# Designing a nanobody against a cyanobacterial toxin

How can a binder cover water-avoiding side chains while also accommodating the charged groups beside them? That is the problem posed by this site on the cytotoxic translational repressor of a toxin-antitoxin stability system from Cyanophyceae, where helices, a strand and a loop present a mixed surface.

Target sequence: MTGSTPFSIEKSDNFQRSFKKLAKFHGTGFVELVAQVLEDLLENQYPQNSRQEPLPGKIRLPEEWTFHKLELRFSKGASGQIRLMYLVNANTYTIKLVWIYSHEQFTKRPADADLKSVIQEILDC

Starting nanobody (VHH) sequence: QLQLVESGGGLVQAGGSMRLSCAASRNIRFDPIGWHRQAPGKQRELVAKIDGGGTDYADSVKGRFTISRDNTKNTVYLQMNSLKVEDTAVYYCAATGFLTGTEYWGQGTQVTVSS

Predicted structure:
Amino acid sequence: MTGSTPFSIEKSDNFQRSFKKLAKFHGTGFVELVAQVLEDLLENQYPQNSRQEPLPGKIRLPEEWTFHKLELRFSKGASGQIRLMYLVNANTYTIKLVWIYSHEQFTKRPADADLKSVIQEILDC
Amino acid sequence: QLQLVESGGGLVQAGGSMRLSCAASRNIRFDPIGWHRQAPGKQRELVAKIDGGGTDYADSVKGRFTISRDNTKNTVYLQMNSLKVEDTAVYYCAATGFLTGTEYWGQGTQVTVSS
């Protein structure tokens, strides 16, 4: 469902650090791609290239939060296979950005201990 | 990169109205955007800003100026009403990149309010 109410996007410290690493590696074209992806995410929080992502370990999210991973291709090879992890709250119309990484950095995703720590920090604030 | 181009400035009599436009070279839906002004011999000051949390204004313009955004045109506006001679300045549009924190500035547009 698109356009029913405006969502907002918040970035976490971890997202900002992870984005900075990729932007330094890839340059301004990557920044423009990510900006467009965030724009599209405001209109459709669950696009075809996104899926609900398994939670790390045995954590439980506070009510109405769900965890998602969006797949992007910026360039050829593992360094251009980009993943954006984000949280959605459909009641408050809020998206919180968790992590952005390439398959060169992590074959599948960041370690569960790190993901758990980051998610708990984002939602306990 | 983000380019910002201001327009709409000019000469207007005190008590009049004017609308400034800031055209962006890309989508700016997330980027905090504001208007600053600098009168001759004075420091540049924030006039109005708009971001995801809302709008904010300098005390000297509250109730007279309104900032707004049209995302379909990648444009931010400053509606200036009840203009005063002391509003005379070069007005600059400025944005902070949501993802990078980089500051971007336009070249400015002159607003002159005559009595």
């Amino acid at each position: 469902m698109t356009g029913s109410t405006p969502f907002s996007i918040e970035k976490s410290d971890n997202f900002q650090r992870s984005f900075k690493k990729l932007a330094k590696f890839h340059g301004t074209g990557f920044v423009e791609l990510v900006a467009q992806v965030l724009e599209d995410l405001l209109e459709n929080q669950y696009p075809q290239n996104s899926r609900q992502e398994p939670l790390p370990g045995k954590i439980r999210l506070p009510e109405e939060w769900t965890f998602h991973k969006l797949e992007l291709r910026f360039s050829k090879g593992a360094s251009g296979q980009i993943r954006l992890m984000y949280l959605v709250n459909a009641n408050t119309y809020t998206i919180k950005l968790v992590w952005i990484y390439s398959h060169e950095q992590f074959t599948k995703r960041p370690a569960d201990a790190d993901l758990k720590s980051v998610i708990q920090e984002i939602l306990d604030c | 990169q983000l380019q910002l181009v201001e327009s709409g400035g000019g000469l207007v009599q005190a008590g009049g109205s004017m609308r400034l436009s800031c055209a962006a070279s890309r989508n700016i839906r997330f980027d905090p955007i504001g208007w600053h002004r600098q009168a001759p011999g004075k420091q540049r000051e924030l006039v109005a800003k708009i971001d995801g949390g809302g709008t904010d204004y300098a005390d000297s313009v509250k109730g007279r100026f309104t900032i707004s955004r049209d995302n379909t045109k990648n444009t931010v506006y400053l509606q200036m009403n009840s203009l005063k001679v002391e509003d005379t300045a070069v007005y600059y549009c400025a944005a902070t990149g949501f993802l990078t924190g980089t500051e971007y500035w336009g070249q400015g547009t002159q607003v002159t309010v005559s009595s």

Numbering runs sequentially along each chain and follows no antibody scheme. All structures and outcomes here are computed predictions, not experimental measurements. Each substitution is made on the baseline, the best design so far.

## Trial 1: L99V

Binder L99, in the CDR3 loop, rests against target F15, F19, V34 and A35, with a backbone hydrogen bond to Q16. Should we expect valine to leave binding intact, or change it?

Result: Change it, much for the worse, in the prediction. No reliable pose emerges; the shorter, beta-branched valine probably cannot fill this hydrophobic pocket.

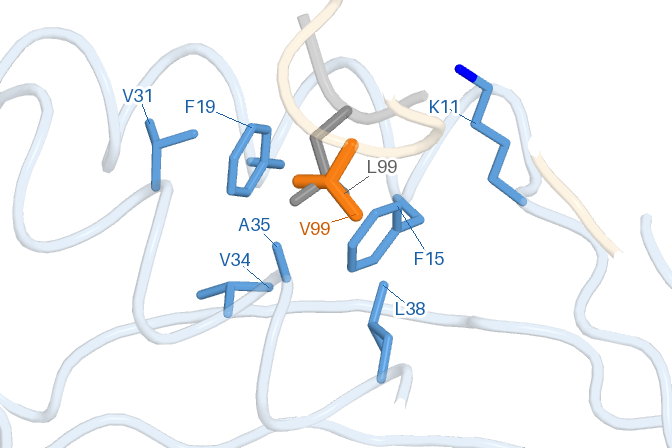
L99V, with the old side chain gray, the new one orange, and target residues including F15, F19 and V34 blue. Only one of the repeated predictions is pictured each time, with dashes for its possible hydrogen bonds; a bond that most other predictions lack is treated as absent in the text.

## Trial 2: F30L

Binder F30, in CDR1, touches target I9, L38, E39 and L42. Is leucine likely to harm binding?

Result: No, it is predicted to help, and F30L joins the baseline. Leucine keeps the contacts with target I9, L38 and L42, although binder R29 loses its salt bridge to target E39. A smaller, flexible side chain may fit this patch better than a ring.

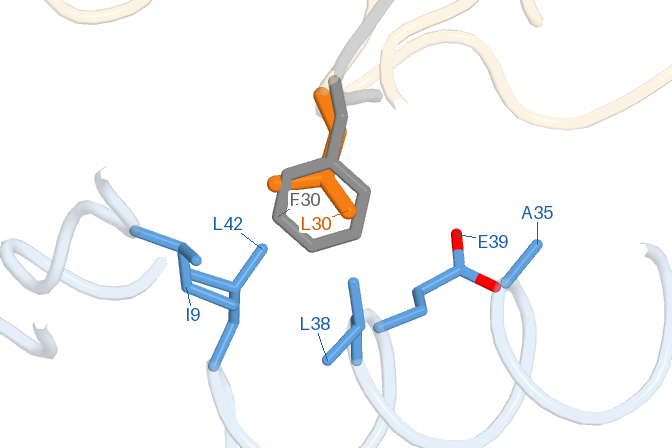
F30L beside target I9, L38, E39 and L42.

## Trial 3: F98K

Binder F98, in CDR3, lies against target I9, K11 and L38, with a backbone hydrogen bond to K11. Is the lysine variant a predicted improvement over the baseline?

Result: No, it is a large step backward, with no dependable pose. Lysine presumably sacrifices the ring's packing while bringing positive charge near target K11.

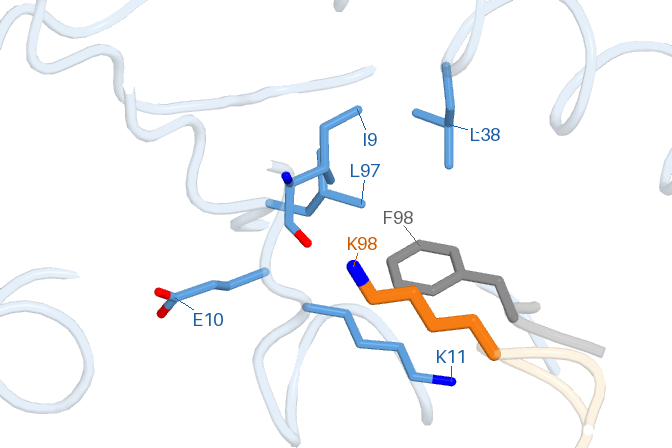
F98K laid onto the earlier pose, near target I9, K11 and L38.

## Trial 4: N27H

Binder N27, in CDR1, touches and hydrogen-bonds to target E39. In the model, does histidine tighten or loosen the complex?

Result: Neither; modelled binding is about the same, and N27 stays. Histidine touches target E39 without the hydrogen bond. Binder R29 and L30 gain backbone hydrogen bonds to that glutamate, while binder D31 brings a like charge close. These effects may cancel.

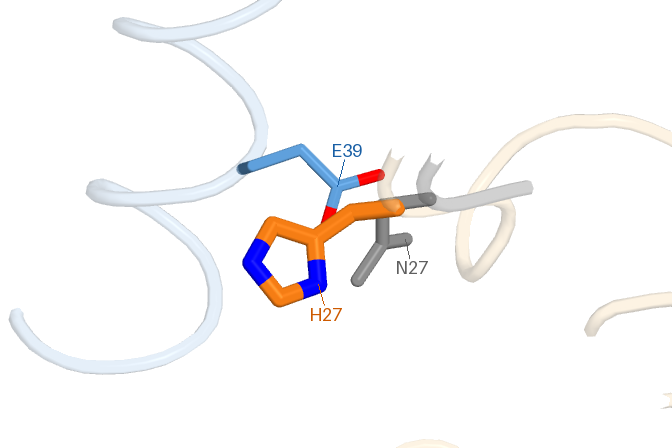
N27H beside target E39.

## Trial 5: G52D

Binder G52, in CDR2, has no lasting target contact. With aspartate here, is the nanobody predicted to bind more or less avidly?

Result: More avidly, it seems, and G52D is carried forward. Aspartate makes no steady contact either. Binder R29, L30 and D31 approach target E39 as in trial 4, where no gain follows, so the contacts do not explain this result.

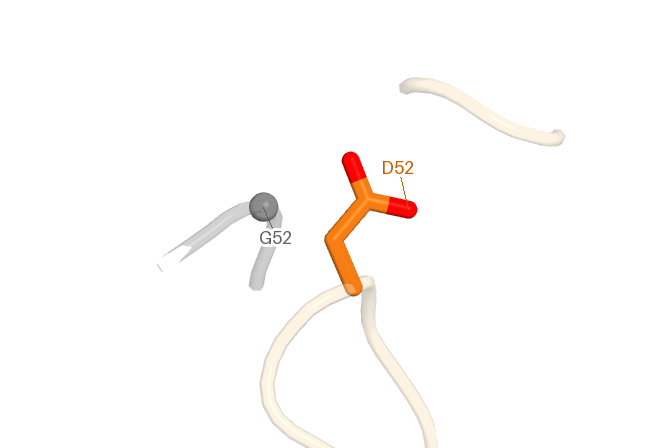
G52D, with no target residue close enough to draw.

## Trial 6: L99Y

Binder L99 now touches target L38 as well as F15, F19, V34 and A35. Should we expect tyrosine to preserve binding, or change it?

Result: Change it; predicted binding is far worse, and the model cannot place the binder with confidence. The hydroxyl-bearing ring is probably too bulky or polar for the pocket.

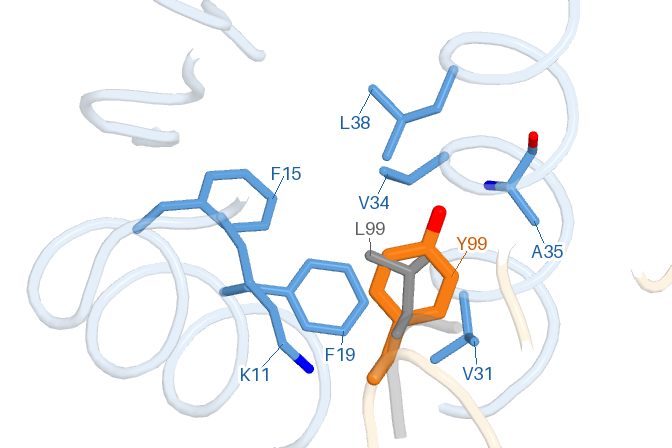
L99Y among target F15, F19, V34 and L38.

## Trial 7: R29G

Binder R29, in CDR1, touches target L42, forms a salt bridge with E43 and makes a backbone hydrogen bond to E39. Is glycine likely to harm binding?

Result: No, it is predicted to be neutral, and the baseline stands. Only the backbone bond survives, suggesting that the arginine side chain adds little overall.

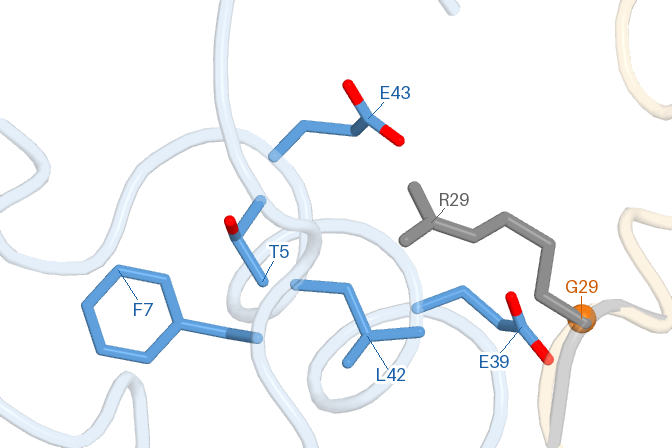
R29G near target E39, L42 and E43.

## Trial 8: L30F

Binder L30 nestles against target I9, L38, E39 and L42, with a backbone hydrogen bond to E39. Is restoring phenylalanine a predicted improvement?

Result: No, it is a major step backward. No convincing pose is found, which fits the idea that this patch accommodates leucine more easily.

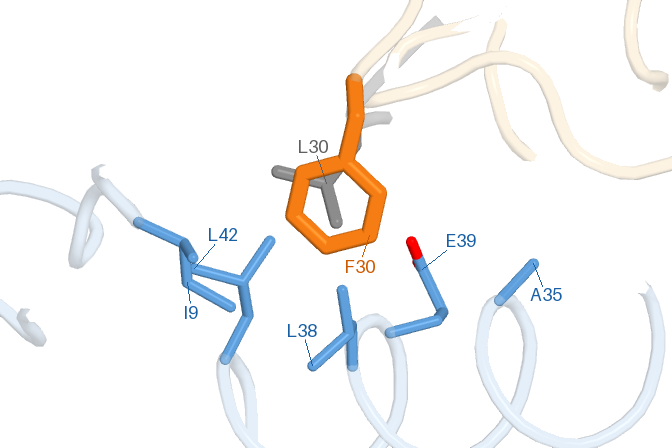
L30F beside target I9, L38 and L42.

## Trial 9: N27R

Binder N27 now simply leans on target E39. In the model, does arginine tighten or loosen the complex?

Result: It tightens the modelled complex, and N27R enters the baseline. Arginine still touches target E39 and adds a hydrogen bond to Q36 and a salt bridge with D40. Its reach and positive charge appear to suit this acidic helix.

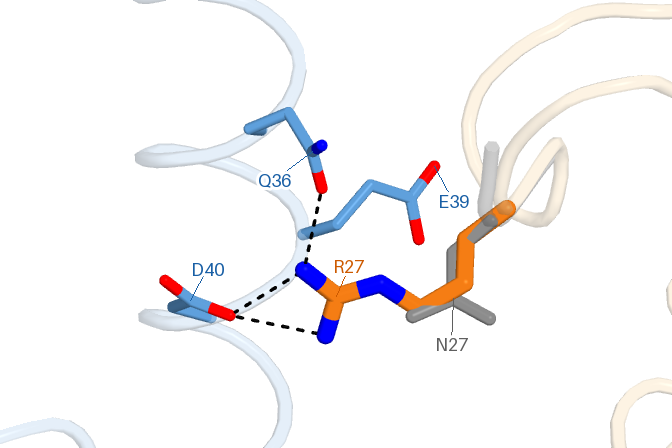
N27R beside target Q36, E39 and D40.

## Trial 10: R29N

Binder R29 now touches target S4 and L42, hydrogen-bonds to the backbone of T5 and F7, and keeps its backbone bond to E39. With asparagine, is binding predicted to be more or less avid?

Result: Apparently neither, so R29 stays. Asparagine keeps the backbone bond and adds packing and another hydrogen bond to target E39, while binder R27 gains a salt bridge with target E43. Again, the side chain at position 29 seems replaceable.

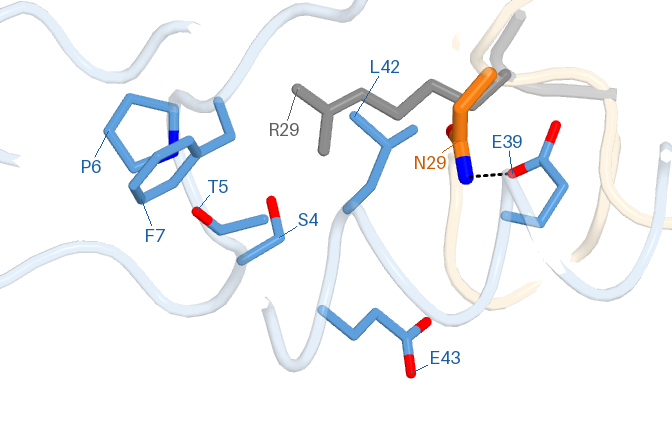
R29N near target S4, T5, F7 and E39.

## Trial 11: R27H

Binder R27 engages target Q36, E39 and D40. Should we expect histidine to leave binding intact, or change it?

Result: Change it, with a large predicted loss. Only the contact with target E39 remains. Shorter and mostly uncharged, histidine can stand in for asparagine but apparently cannot replace arginine's salt bridge and hydrogen bond.

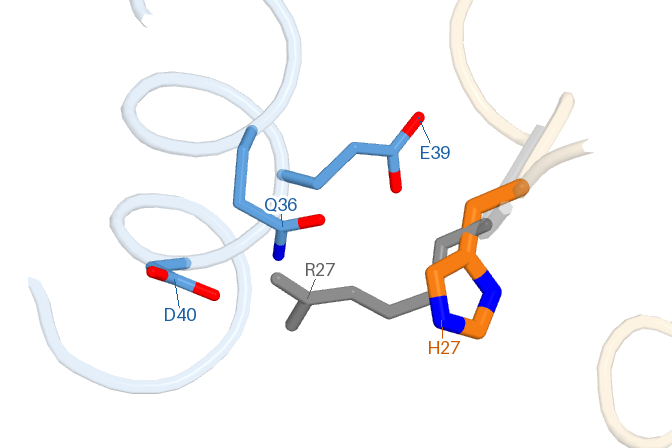
R27H beside target Q36, E39 and D40.

## Trial 12: L30R

Binder L30 covers target I9, L38 and L42 and also touches the acidic E39. Is arginine likely to harm binding?

Result: Yes, it is predicted to be very harmful. The backbone bond to target E39 persists, but the packing disappears, and binder R29 loses its bond to target F7. A charged group probably sits poorly on this hydrophobic patch, even with an acid nearby.

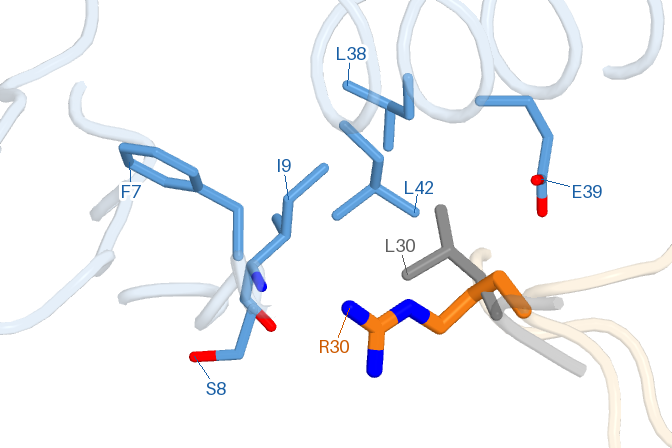
L30R near target I9, L38, E39 and L42.

## Trial 13: L30F

With R27 now in the baseline, binder L30 still contacts target I9, L38, E39 and L42. Is phenylalanine a predicted improvement in this setting?

Result: No, it is again far worse. The ring touches the same residues but lacks the backbone bond to target E39. Binder R27 switches its salt bridge from target D40 to E39, and binder R29 loses its bonds to target T5 and F7. The extra bulk may displace CDR1.

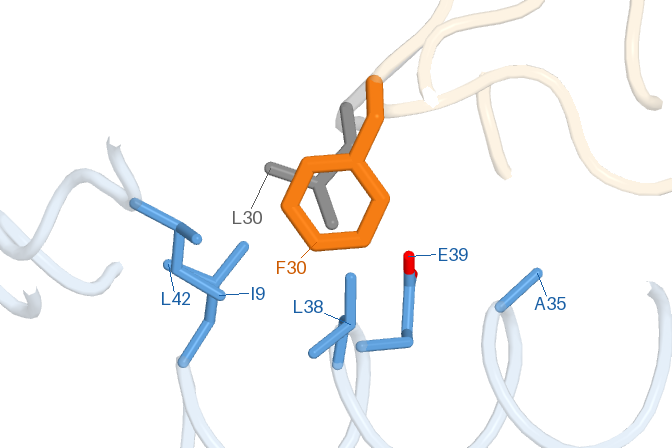
L30F among target I9, L38, E39 and L42.

## Trial 14: D52S

Binder D52 only grazes target S8. In the model, does serine tighten or loosen the complex?

Result: Neither; computed binding is on par, and D52 is kept. Serine has no stable contact. Binder R27 gains a hydrogen bond to the backbone of target Q36, while binder R29 loses those to target T5 and F7. Negative charge therefore seems unnecessary at position 52.

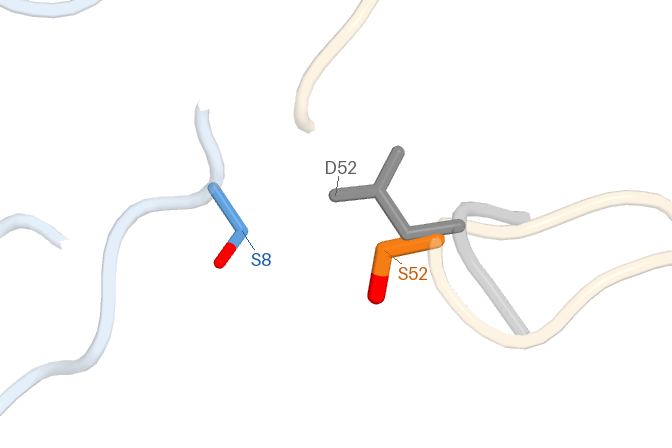
D52S near target S8.

## Trial 15: L99D

Binder L99 sits among target F15, F19, V34, A35 and L38. With aspartate here, is the nanobody expected to bind more or less avidly?

Result: Far less avidly, the model suggests, and no trustworthy pose remains. Aspartate resembles leucine in shape, but burying its charge among hydrophobic side chains is probably costly.

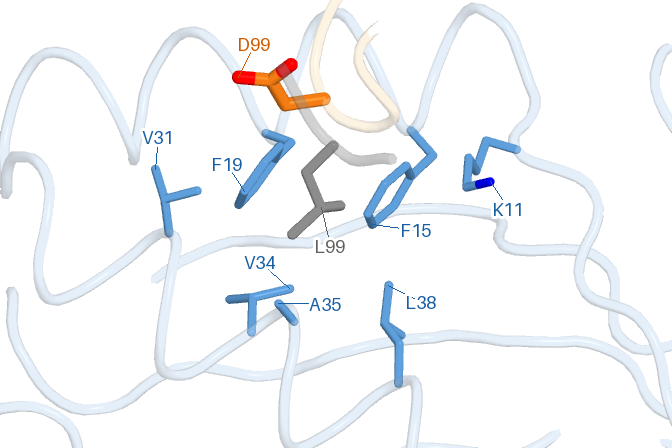
L99D among target F15, F19, V34 and L38.

## Trial 16: I28H

Binder I28, in CDR1, just brushes target E39. Should we expect histidine to leave binding intact, or change it?

Result: Change it, for the worse, in the prediction. Histidine meets target E32 and A35, and the pose shifts. Binder R29 trades its hydrogen bonds to target T5, F7 and E39 for a backbone bond to A35. The new contacts may not repay the disturbance to CDR1.

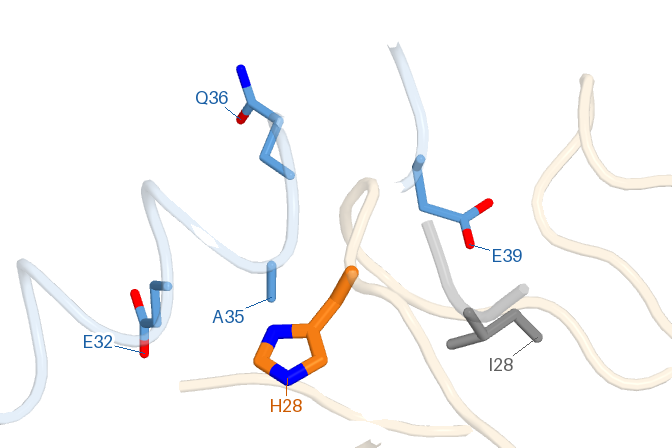
I28H, with the old binder laid onto the new pose, near target E32, A35 and E39.

## The final design

The best design, from trial 9, carries N27R+F30L+G52D. It is predicted to bind far better than the start, with a confidently modelled interface.

Final sequence: QLQLVESGGGLVQAGGSMRLSCAASRRIRLDPIGWHRQAPGKQRELVAKIDDGGTDYADSVKGRFTISRDNTKNTVYLQMNSLKVEDTAVYYCAATGFLTGTEYWGQGTQVTVSS

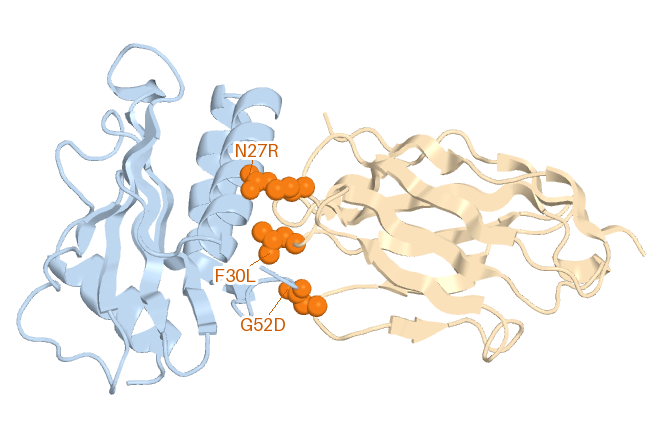
The final complex, with the target pale blue, the binder pale orange and the side chains of N27R+F30L+G52D as orange spheres.

## What this target wants

The predictions favor a closely fitted hydrophobic core: binder L99 among target F15, F19 and V34, binder F98 against target I9, K11 and L38, and binder L30 on target I9, L38 and L42. At the rim, they favor a long, positive side chain at binder position 27, reaching target Q36 and D40. Binder position 29 tolerates glycine or asparagine, both keeping the backbone bond to target E39. At binder position 52, aspartate is preferred to glycine for unclear reasons, and serine does about as well as aspartate.

The predictions argue against putting charge into the binder's core, and against valine or tyrosine at 99, phenylalanine at 30 and histidine at 28.